Target, an ABM domain-containing protein from Micrococcales: MIRSILTLHTAPEQSVSVLELYRREAILQESLDLTRALGSEIASAVDGSGEIIVTALWPDEAAYQEWLDHPNRGRTAPELSELLADARIGVGRLYAVDHRVSKTEI

Starting design, a 78-residue minibinder: SLLNMSKKERIYKFLQQLEKNKHFKKALKKDVTKEEYEKLEKYAIKHFQLMNEVELSDEEKEEFKKIFKEEVEKKRNQ

Co-folded model of the target and the binder:
């Protein structure tokens, strides 16, 4: 099982717009419905910097790559690229999940 | 597999379809100004980095720009 993390180095103003795009276009739900993704979230840093992470769980590395290559990413990626014009986009980092614990099923 | 494809191979694959994106399609026009071309080139780099979730080094960005120019010239002259 693989966890992916993408960091968006957005200022606070850009961060609001990016989060709104993800909500409006239901990007995370689309990814979950169309691929082998096991779950995902988008989050902003609590320090007020506006930095965002997009993270997901995948059964394997191939599932992550299939999403990167998925044609439906072309639906929203142009608008996202415009919102990120002045922001640094981090490398999509992959981590092998060793184990997980949770207080809830969700 | 796609997991073993080099950044250079991904850049070529990405840029071979540039006429299918209406933002990049503007770069194919012969009356594009130098300033407009440079903005479209910068946008293309950003879009590639987002789609592939990679960062390009300064050297890799220069290679991207070279390939972008080659593909634009090819499409303009077809």
């Amino acid at each position: 099982m693989i966890r992916s993390i993408l960091t968006l180095h957005t200022a606070p103003e850009q961060s609001v717009s990016v989060l709104e795009l993800y909500r409006r276009e239901a990007i995370l739900q689309e990814s979950l419905d169309l691929t082998r993704a096991l779950g995902s979230e988008i989050a902003s840093a609590v320090d007020g910097s506006g930095e965002i992470i997009v993270t997901a769980l995948w059964p394997d590395e191939a599932a992550y790559q299939e999403w990167l290559d998925h044609p439906n990413r072309g639906r929203t990626a142009p608008e996202l690229s415009e919102l990120l014009a002045d922001a640094r986009i981090g490398v999509g980092r992959l981590y092998a999940v060793d184990h997980r614990v949770s207080k809830t099923e969700i | 597999s796609l997991l073993n494809m080099s950044k250079k191979e991904r850049i070529y694959k990405f840029l071979q379809q540039l006429e299918k994106n209406k933002h990049f399609k503007k770069a194919l026009k012969k009356d594009v100004t130098k300033e407009e071309y440079e903005k479209l080139e910068k946008y293309a780099i950003k879009h590639f980095q987002l789609m592939n979730e990679v960062e390009l080094s300064d050297e890799e960005k220069e290679e991207f720009k070279k390939i972008f120019k080659e593909e634009v010239e090819k499409k303009r002259n077809q």

The site comprises a helical region of the target from Tyr64 to Leu84, the following loop from Ala85 to Gly92, and Leu6 on a strand. The binder initially meets it mainly through helix 3 (Tyr43, Lys46, His47, Leu50 and Met51) and the next loop (Glu53 and Glu55), with further contacts from Leu2, Leu3 and His23. All structures and binding outcomes described here are computed predictions, not measurements.

## Step 1: I67V

I67V scores far above the starting design and becomes the running best. The swap trims one carbon from a helix 4 side chain that has no steady target contact before or after. Elsewhere, binder Lys22 and His23 gain contacts with target Pro78, while Leu2 and Leu3 lose contacts. Altered packing within the binder may reposition helix 2.

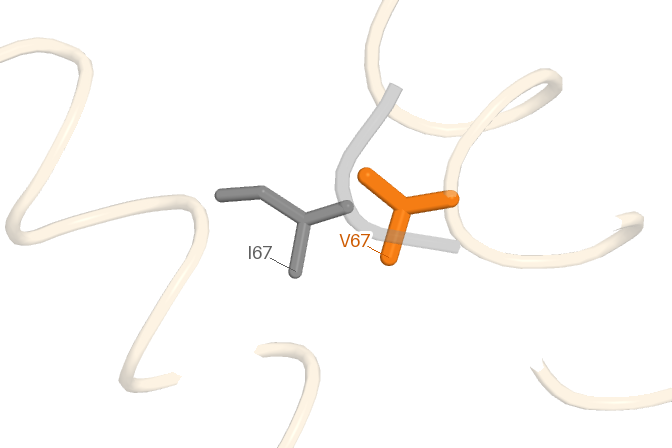
I67V, with the old side chain gray and the new one orange; target residues, blue in close-ups, are too distant to appear here. Each close-up shows one of several predicted models, with close polar atoms joined by dashes; some don't hold up in repeat predictions, and the text doesn't count them.

## Step 2: Y43H

Y43H scores far below the running best. Tyrosine rests against target Glu82 and Ala85, whereas histidine gives up Ala85 and hydrogen bonds to target Ser81 and the backbone of Pro78 and Glu82. The added bonds apparently do not repay the loss of the larger ring and of helix 2's contacts with target Pro78.

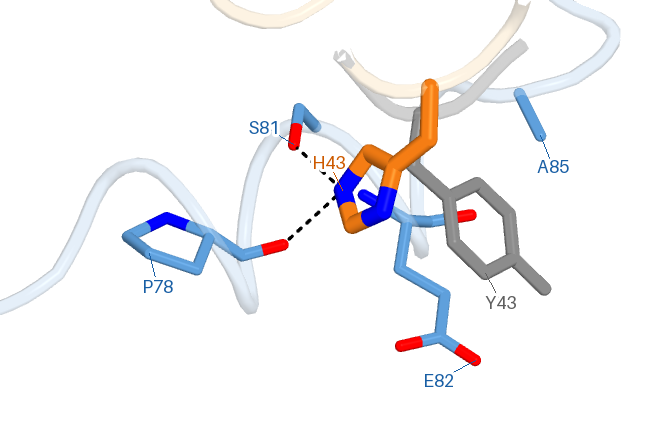
Y43H beside target Pro78, Ser81, Glu82 and Ala85.

## Step 3: F24Y

With F24Y, the design falls far below the running best. Neither ring steadily contacts the target, but neighboring binder residues Lys22 and His23 let go of target Pro78. The added hydroxyl may disturb how helix 2 sits.

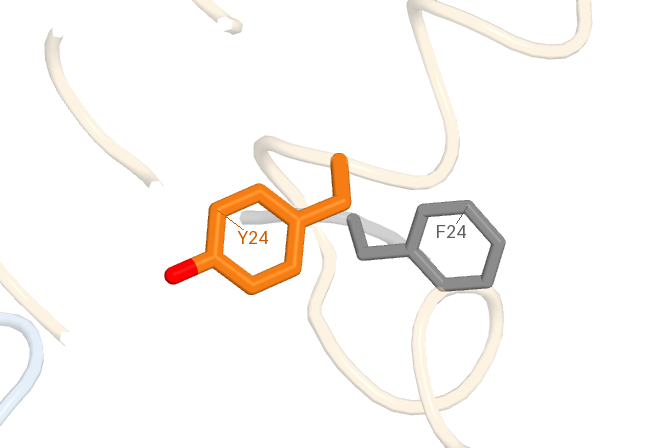
F24Y, with no target residue near enough to draw.

## Step 4: H23Q

H23Q lands far below the running best. Histidine lies against target Pro78 and Glu82, hydrogen bonding to the Pro78 backbone and to Ser81. Glutamine engages only Glu82, which suggests that a flexible amide cannot replace the ring's combination of packing and polar contacts.

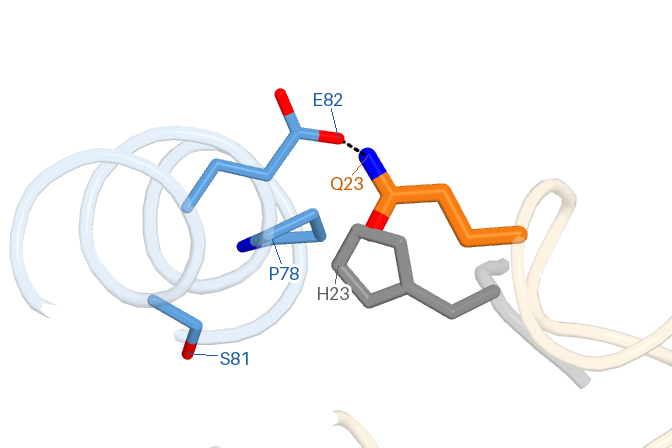
H23Q with target Pro78, Ser81 and Glu82.

## Step 5: L50D

The L50D swap scores far below the running best. Leucine sits among target Leu80, Ser81, Leu84 and Ile89, a largely nonpolar patch where burying a carboxylate would probably be costly. The variant cannot be placed reliably on the target, so its contacts are unknown.

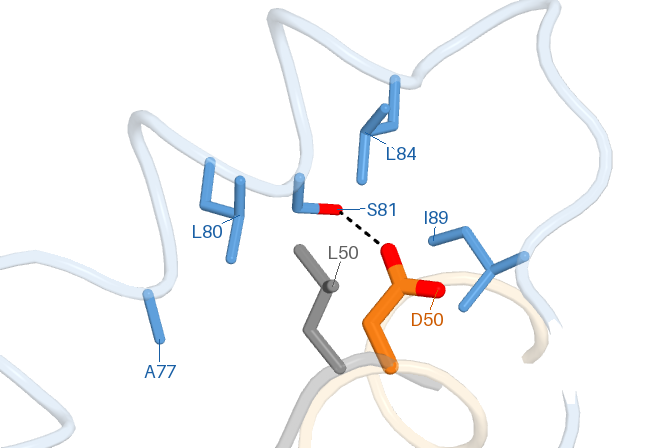
L50D with target Ala77, Leu80, Ser81, Leu84 and Ile89.

## Step 6: D31A+Y43I

Together, D31A+Y43I score far below the running best. Binder loop position 31 makes no lasting target contact in either form. Ile43 keeps target Glu82 but trades Ala85 for Ser81, and helix 2 loses target Pro78. The branched side chain may substitute poorly for the ring, though neither swap is isolated.

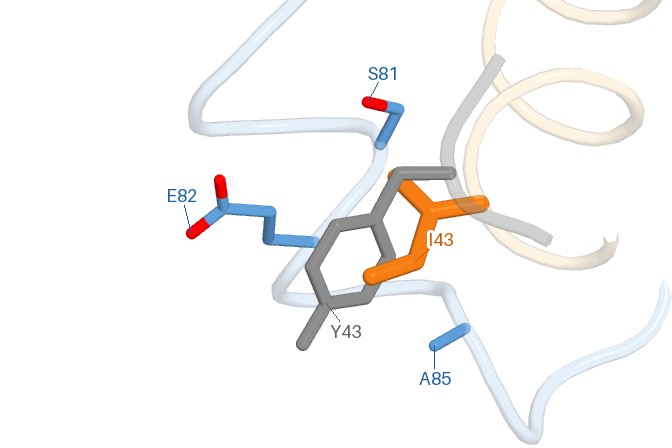
Y43I beside target Ser81, Glu82 and Ala85.

## Step 7: F24Y+Y43I

F24Y+Y43I also comes in far below the running best. Binder Tyr24 only grazes target Ser81, Ile43 again exchanges target Ala85 for Ser81, and His23 loses both its hydrogen bonds. Since F24Y is damaging alone, the share due to isoleucine is unclear.

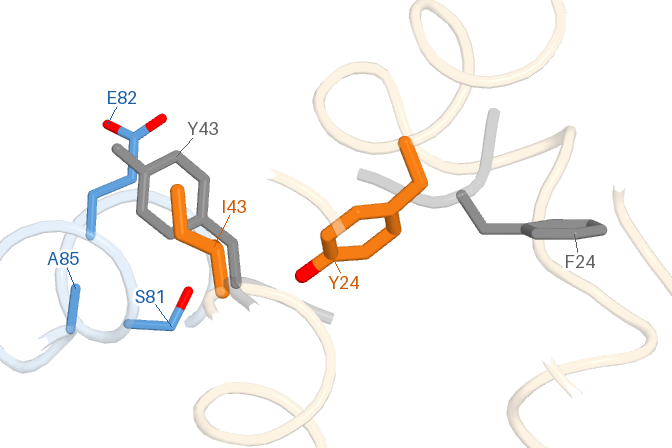
F24Y+Y43I with target Ser81, Glu82 and Ala85.

## Step 8: H47E

H47E scores about level with the running best and is not kept. Glutamate preserves histidine's packing against target Ala77 and Pro78, so a ring seems unnecessary here. Binder His23 trades its hydrogen bonds to target Pro78 and Ser81 for one to Glu82, showing that their loss does not always bring a penalty.

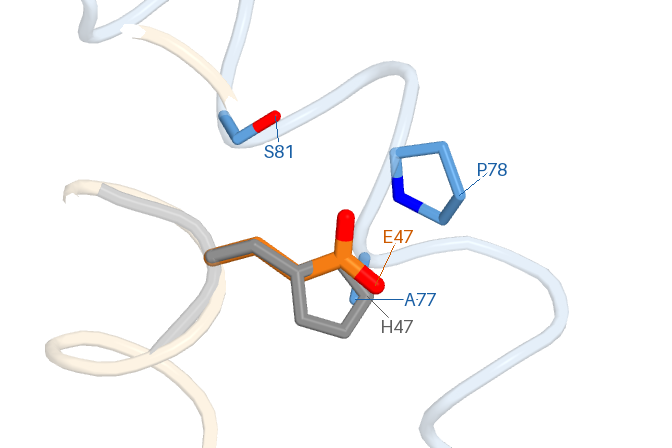
H47E next to target Ala77, Pro78 and Ser81.

## Step 9: Y43K

Y43K drops the design far below the running best. Lysine touches target Glu82 but forms no salt bridge with it, and binder positions 42 and 43 both lose target Ala85. Broad packing appears more useful here than a complementary charge.

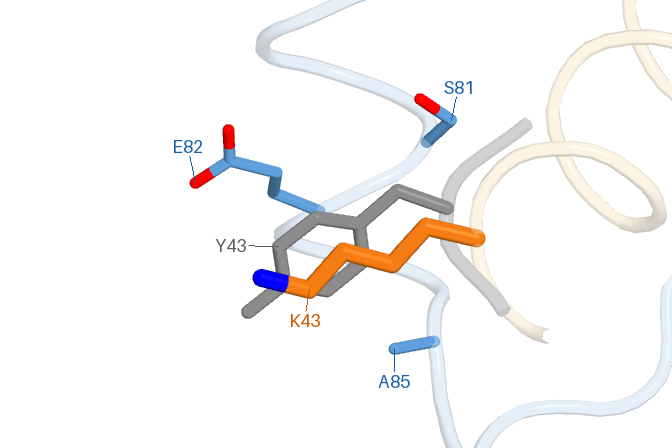
Y43K with target Ser81, Glu82 and Ala85.

## Step 10: E53R+E55K

The pair E53R+E55K roughly ties the running best, which stays unchanged. Binder Glu53 hydrogen bonds to target Tyr64 and, backbone to backbone, to Gly92, and forms a salt bridge with Arg73. Arginine retains only the packing against target Leu6 and Leu68 and brings a like charge near Arg73. Binder Lys55 gives up the salt bridge to target Arg88. The contacts do not explain why these losses are tolerated.

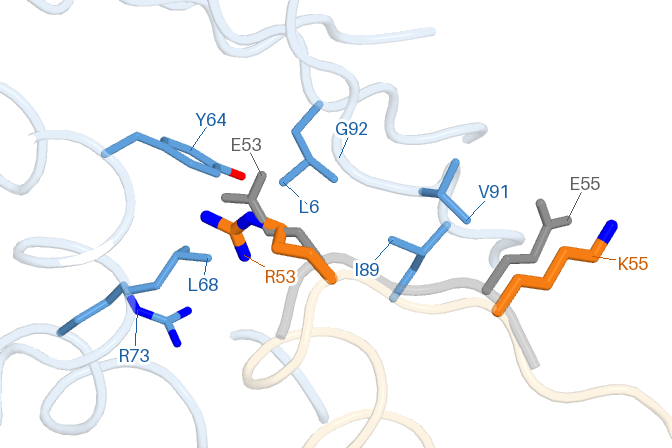
E53R+E55K among target Leu6, Tyr64, Leu68, Arg73, Ile89, Val91 and Gly92.

## Step 11: E55R

E55R scores far below the running best. The salt bridge to target Arg88 disappears, and the new arginine merely brushes target Ile89 and Val91. Binder Arg10 gains a salt bridge to target Asp69, but this seems insufficient to offset the lost charge pair and helix 2's release of target Pro78.

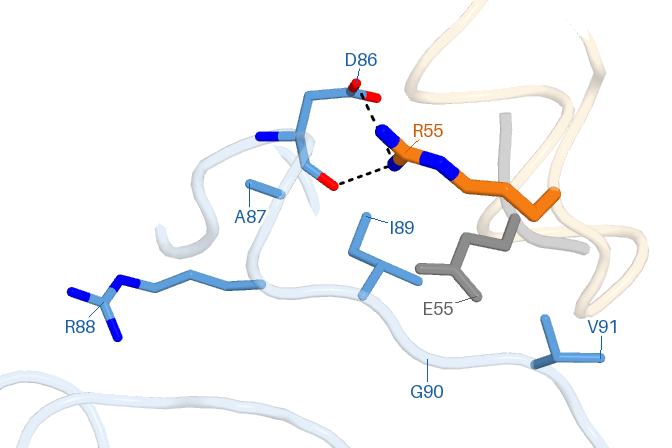
E55R along the target loop from Asp86 to Val91.

## Step 12: H47F

H47F places below the running best. Phenylalanine contacts the same target residues, Ala77 and Pro78, while binder His23 loses two hydrogen bonds. Since glutamate is tolerated at position 47, a polar side chain may suit it better than a bulky nonpolar ring.

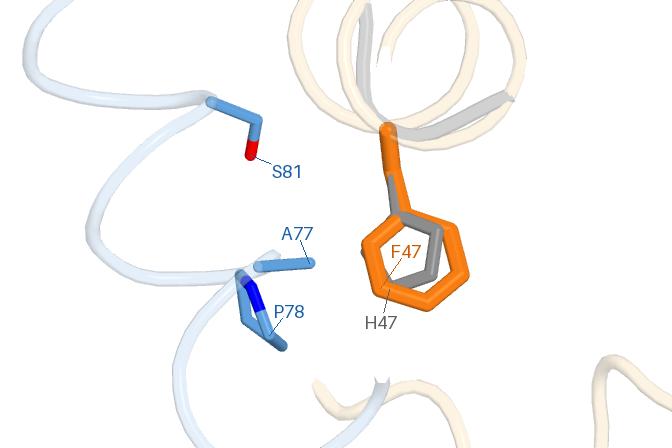
H47F beside target Ala77, Pro78 and Ser81.

## Step 13: Q17L

With Q17L, the design scores far below the running best. This helix 1 position has no stable target contact with either side chain, yet binder His23 loses target Pro78 and its bond to Ser81. The effect is presumably indirect, perhaps through altered packing between binder helices.

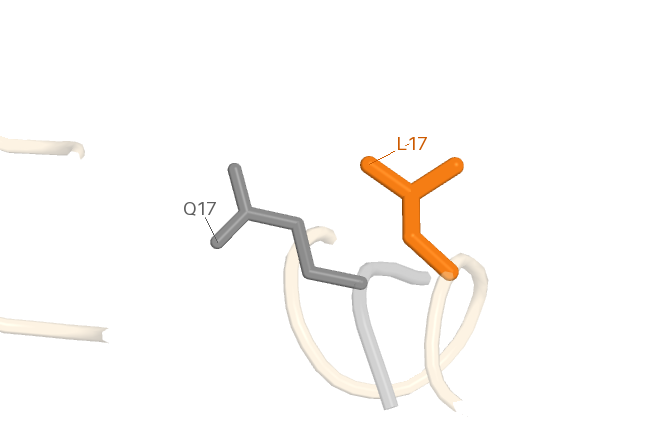
Q17L, with the old binder overlaid on the new pose and no target residue in range.

## Step 14: E41L+Y43I

E41L+Y43I scores below the running best. Binder position 41 holds no steady target contact before or after, and Ile43 again meets target Ser81 and Glu82 without Ala85. Binder Lys22 gains a salt bridge and His23 a hydrogen bond to target Glu82, which may explain why the drop is smaller than in the other Ile43 designs.

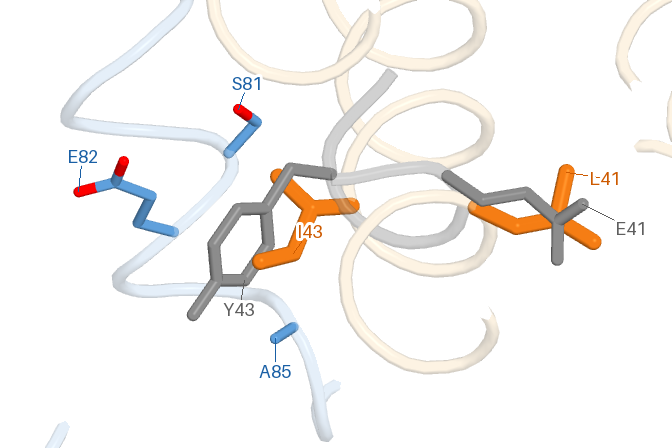
E41L+Y43I with target Ser81, Glu82 and Ala85.

## Step 15: E55P

E55P falls far below the running best. Proline removes the charge that pairs with target Arg88 and restricts the binder's loop backbone. Either could matter, but no dependable model of the complex emerges to distinguish them.

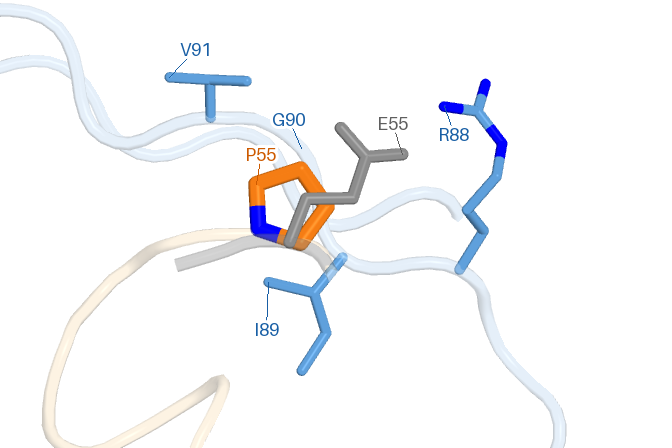
E55P with target Arg88, Ile89, Gly90 and Val91.

## Step 16: E55K

On its own, E55K scores far below the running best. Lysine loses the salt bridge to target Arg88 and only skims Val91, while helix 2 parts from target Pro78. All three single swaps at position 55 thus point to a preference for the acid. The tie in step 10 implies that E53R compensates for E55K, by a route the contacts do not reveal.

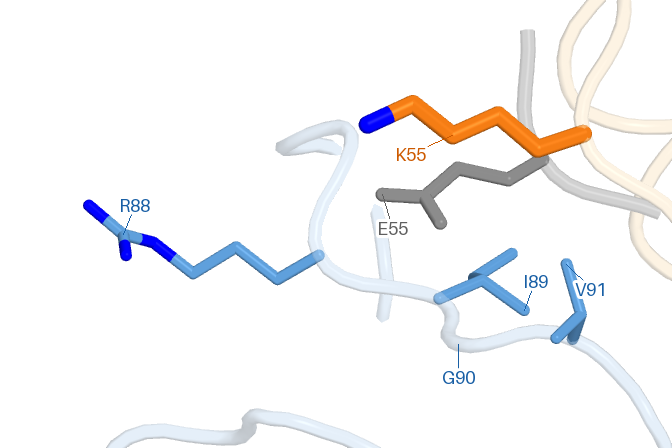
E55K beside target Arg88, Ile89, Gly90 and Val91.

## Step 17: L2F+Q49E

L2F+Q49E scores above the running best, and both swaps are carried forward with I67V. Binder position 2 has no steady target contact in either form, and position 49 stays in marginal contact with target Ile89. Binder Glu55 now packs against target Arg88 in addition to their salt bridge. That closer fit may contribute, but neither swap can be credited separately.

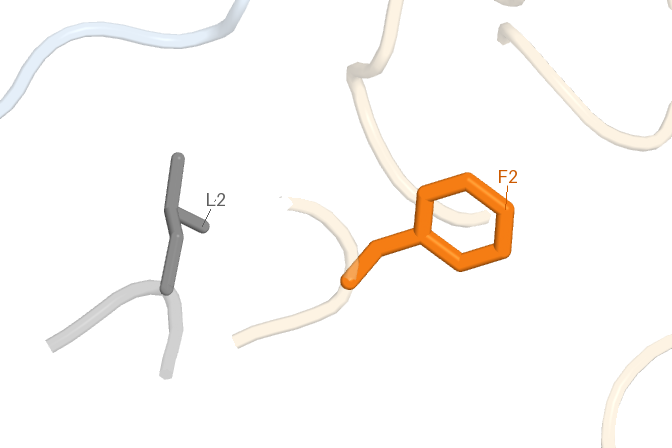
L2F, with the old binder overlaid on the new pose and no target residue close enough to show.

## Step 18: F24Y+D58E

F24Y+D58E scores far below the new running best. Neither position steadily engages the target before or after, but binder His23 exchanges its hydrogen bonds to target Pro78 and Ser81 for one to Glu82. Step 3 makes F24Y the likelier cause, while the effect of lengthening the acid in helix 4 is unresolved.

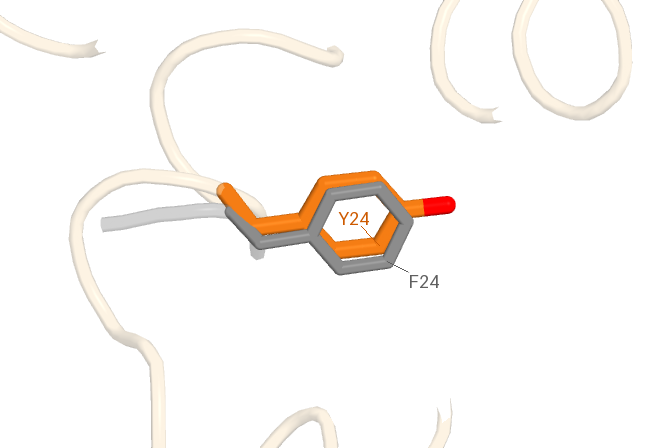
F24Y, with no target residue within drawing distance.

## The resulting design

The best design overall carries L2F+Q49E+I67V and scores far above the start, with a confidently predicted interface.

Its sequence: SFLNMSKKERIYKFLQQLEKNKHFKKALKKDVTKEEYEKLEKYAIKHFELMNEVELSDEEKEEFKKVFKEEVEKKRNQ

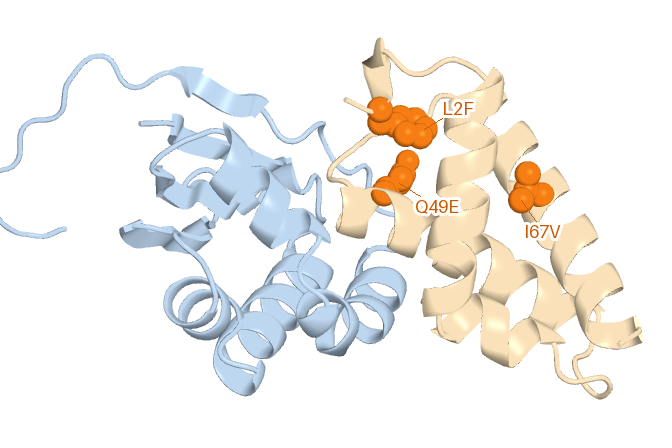
The final complex, with the target pale blue, the binder pale orange and the side chains changed by L2F+Q49E+I67V as orange spheres.

## What the target wants

The predictions favor a binder helix that sets a nonpolar Leu50 against target Leu80, Leu84 and Ile89, flanked by the long side chains of Lys46 and Met51. They favor tyrosine at binder position 43, spanning target Glu82 and Ala85, and histidine at 23, meeting target Pro78 and Ser81. Position 47 accepts histidine or glutamate. In the binder loop, acidic Glu53 and Glu55 pair with target Arg73 and Arg88, although reversing both charges with E53R+E55K is tolerated.

The predictions disfavor aspartate at binder position 50, phenylalanine at 47, the tested replacements of His23 and Tyr43, and a lone basic or proline swap at 55. Residues without steady target contacts also matter: the favored binder keeps Gln17 and Phe24 and carries Val67, possibly because these help position helix 2 against target Pro78.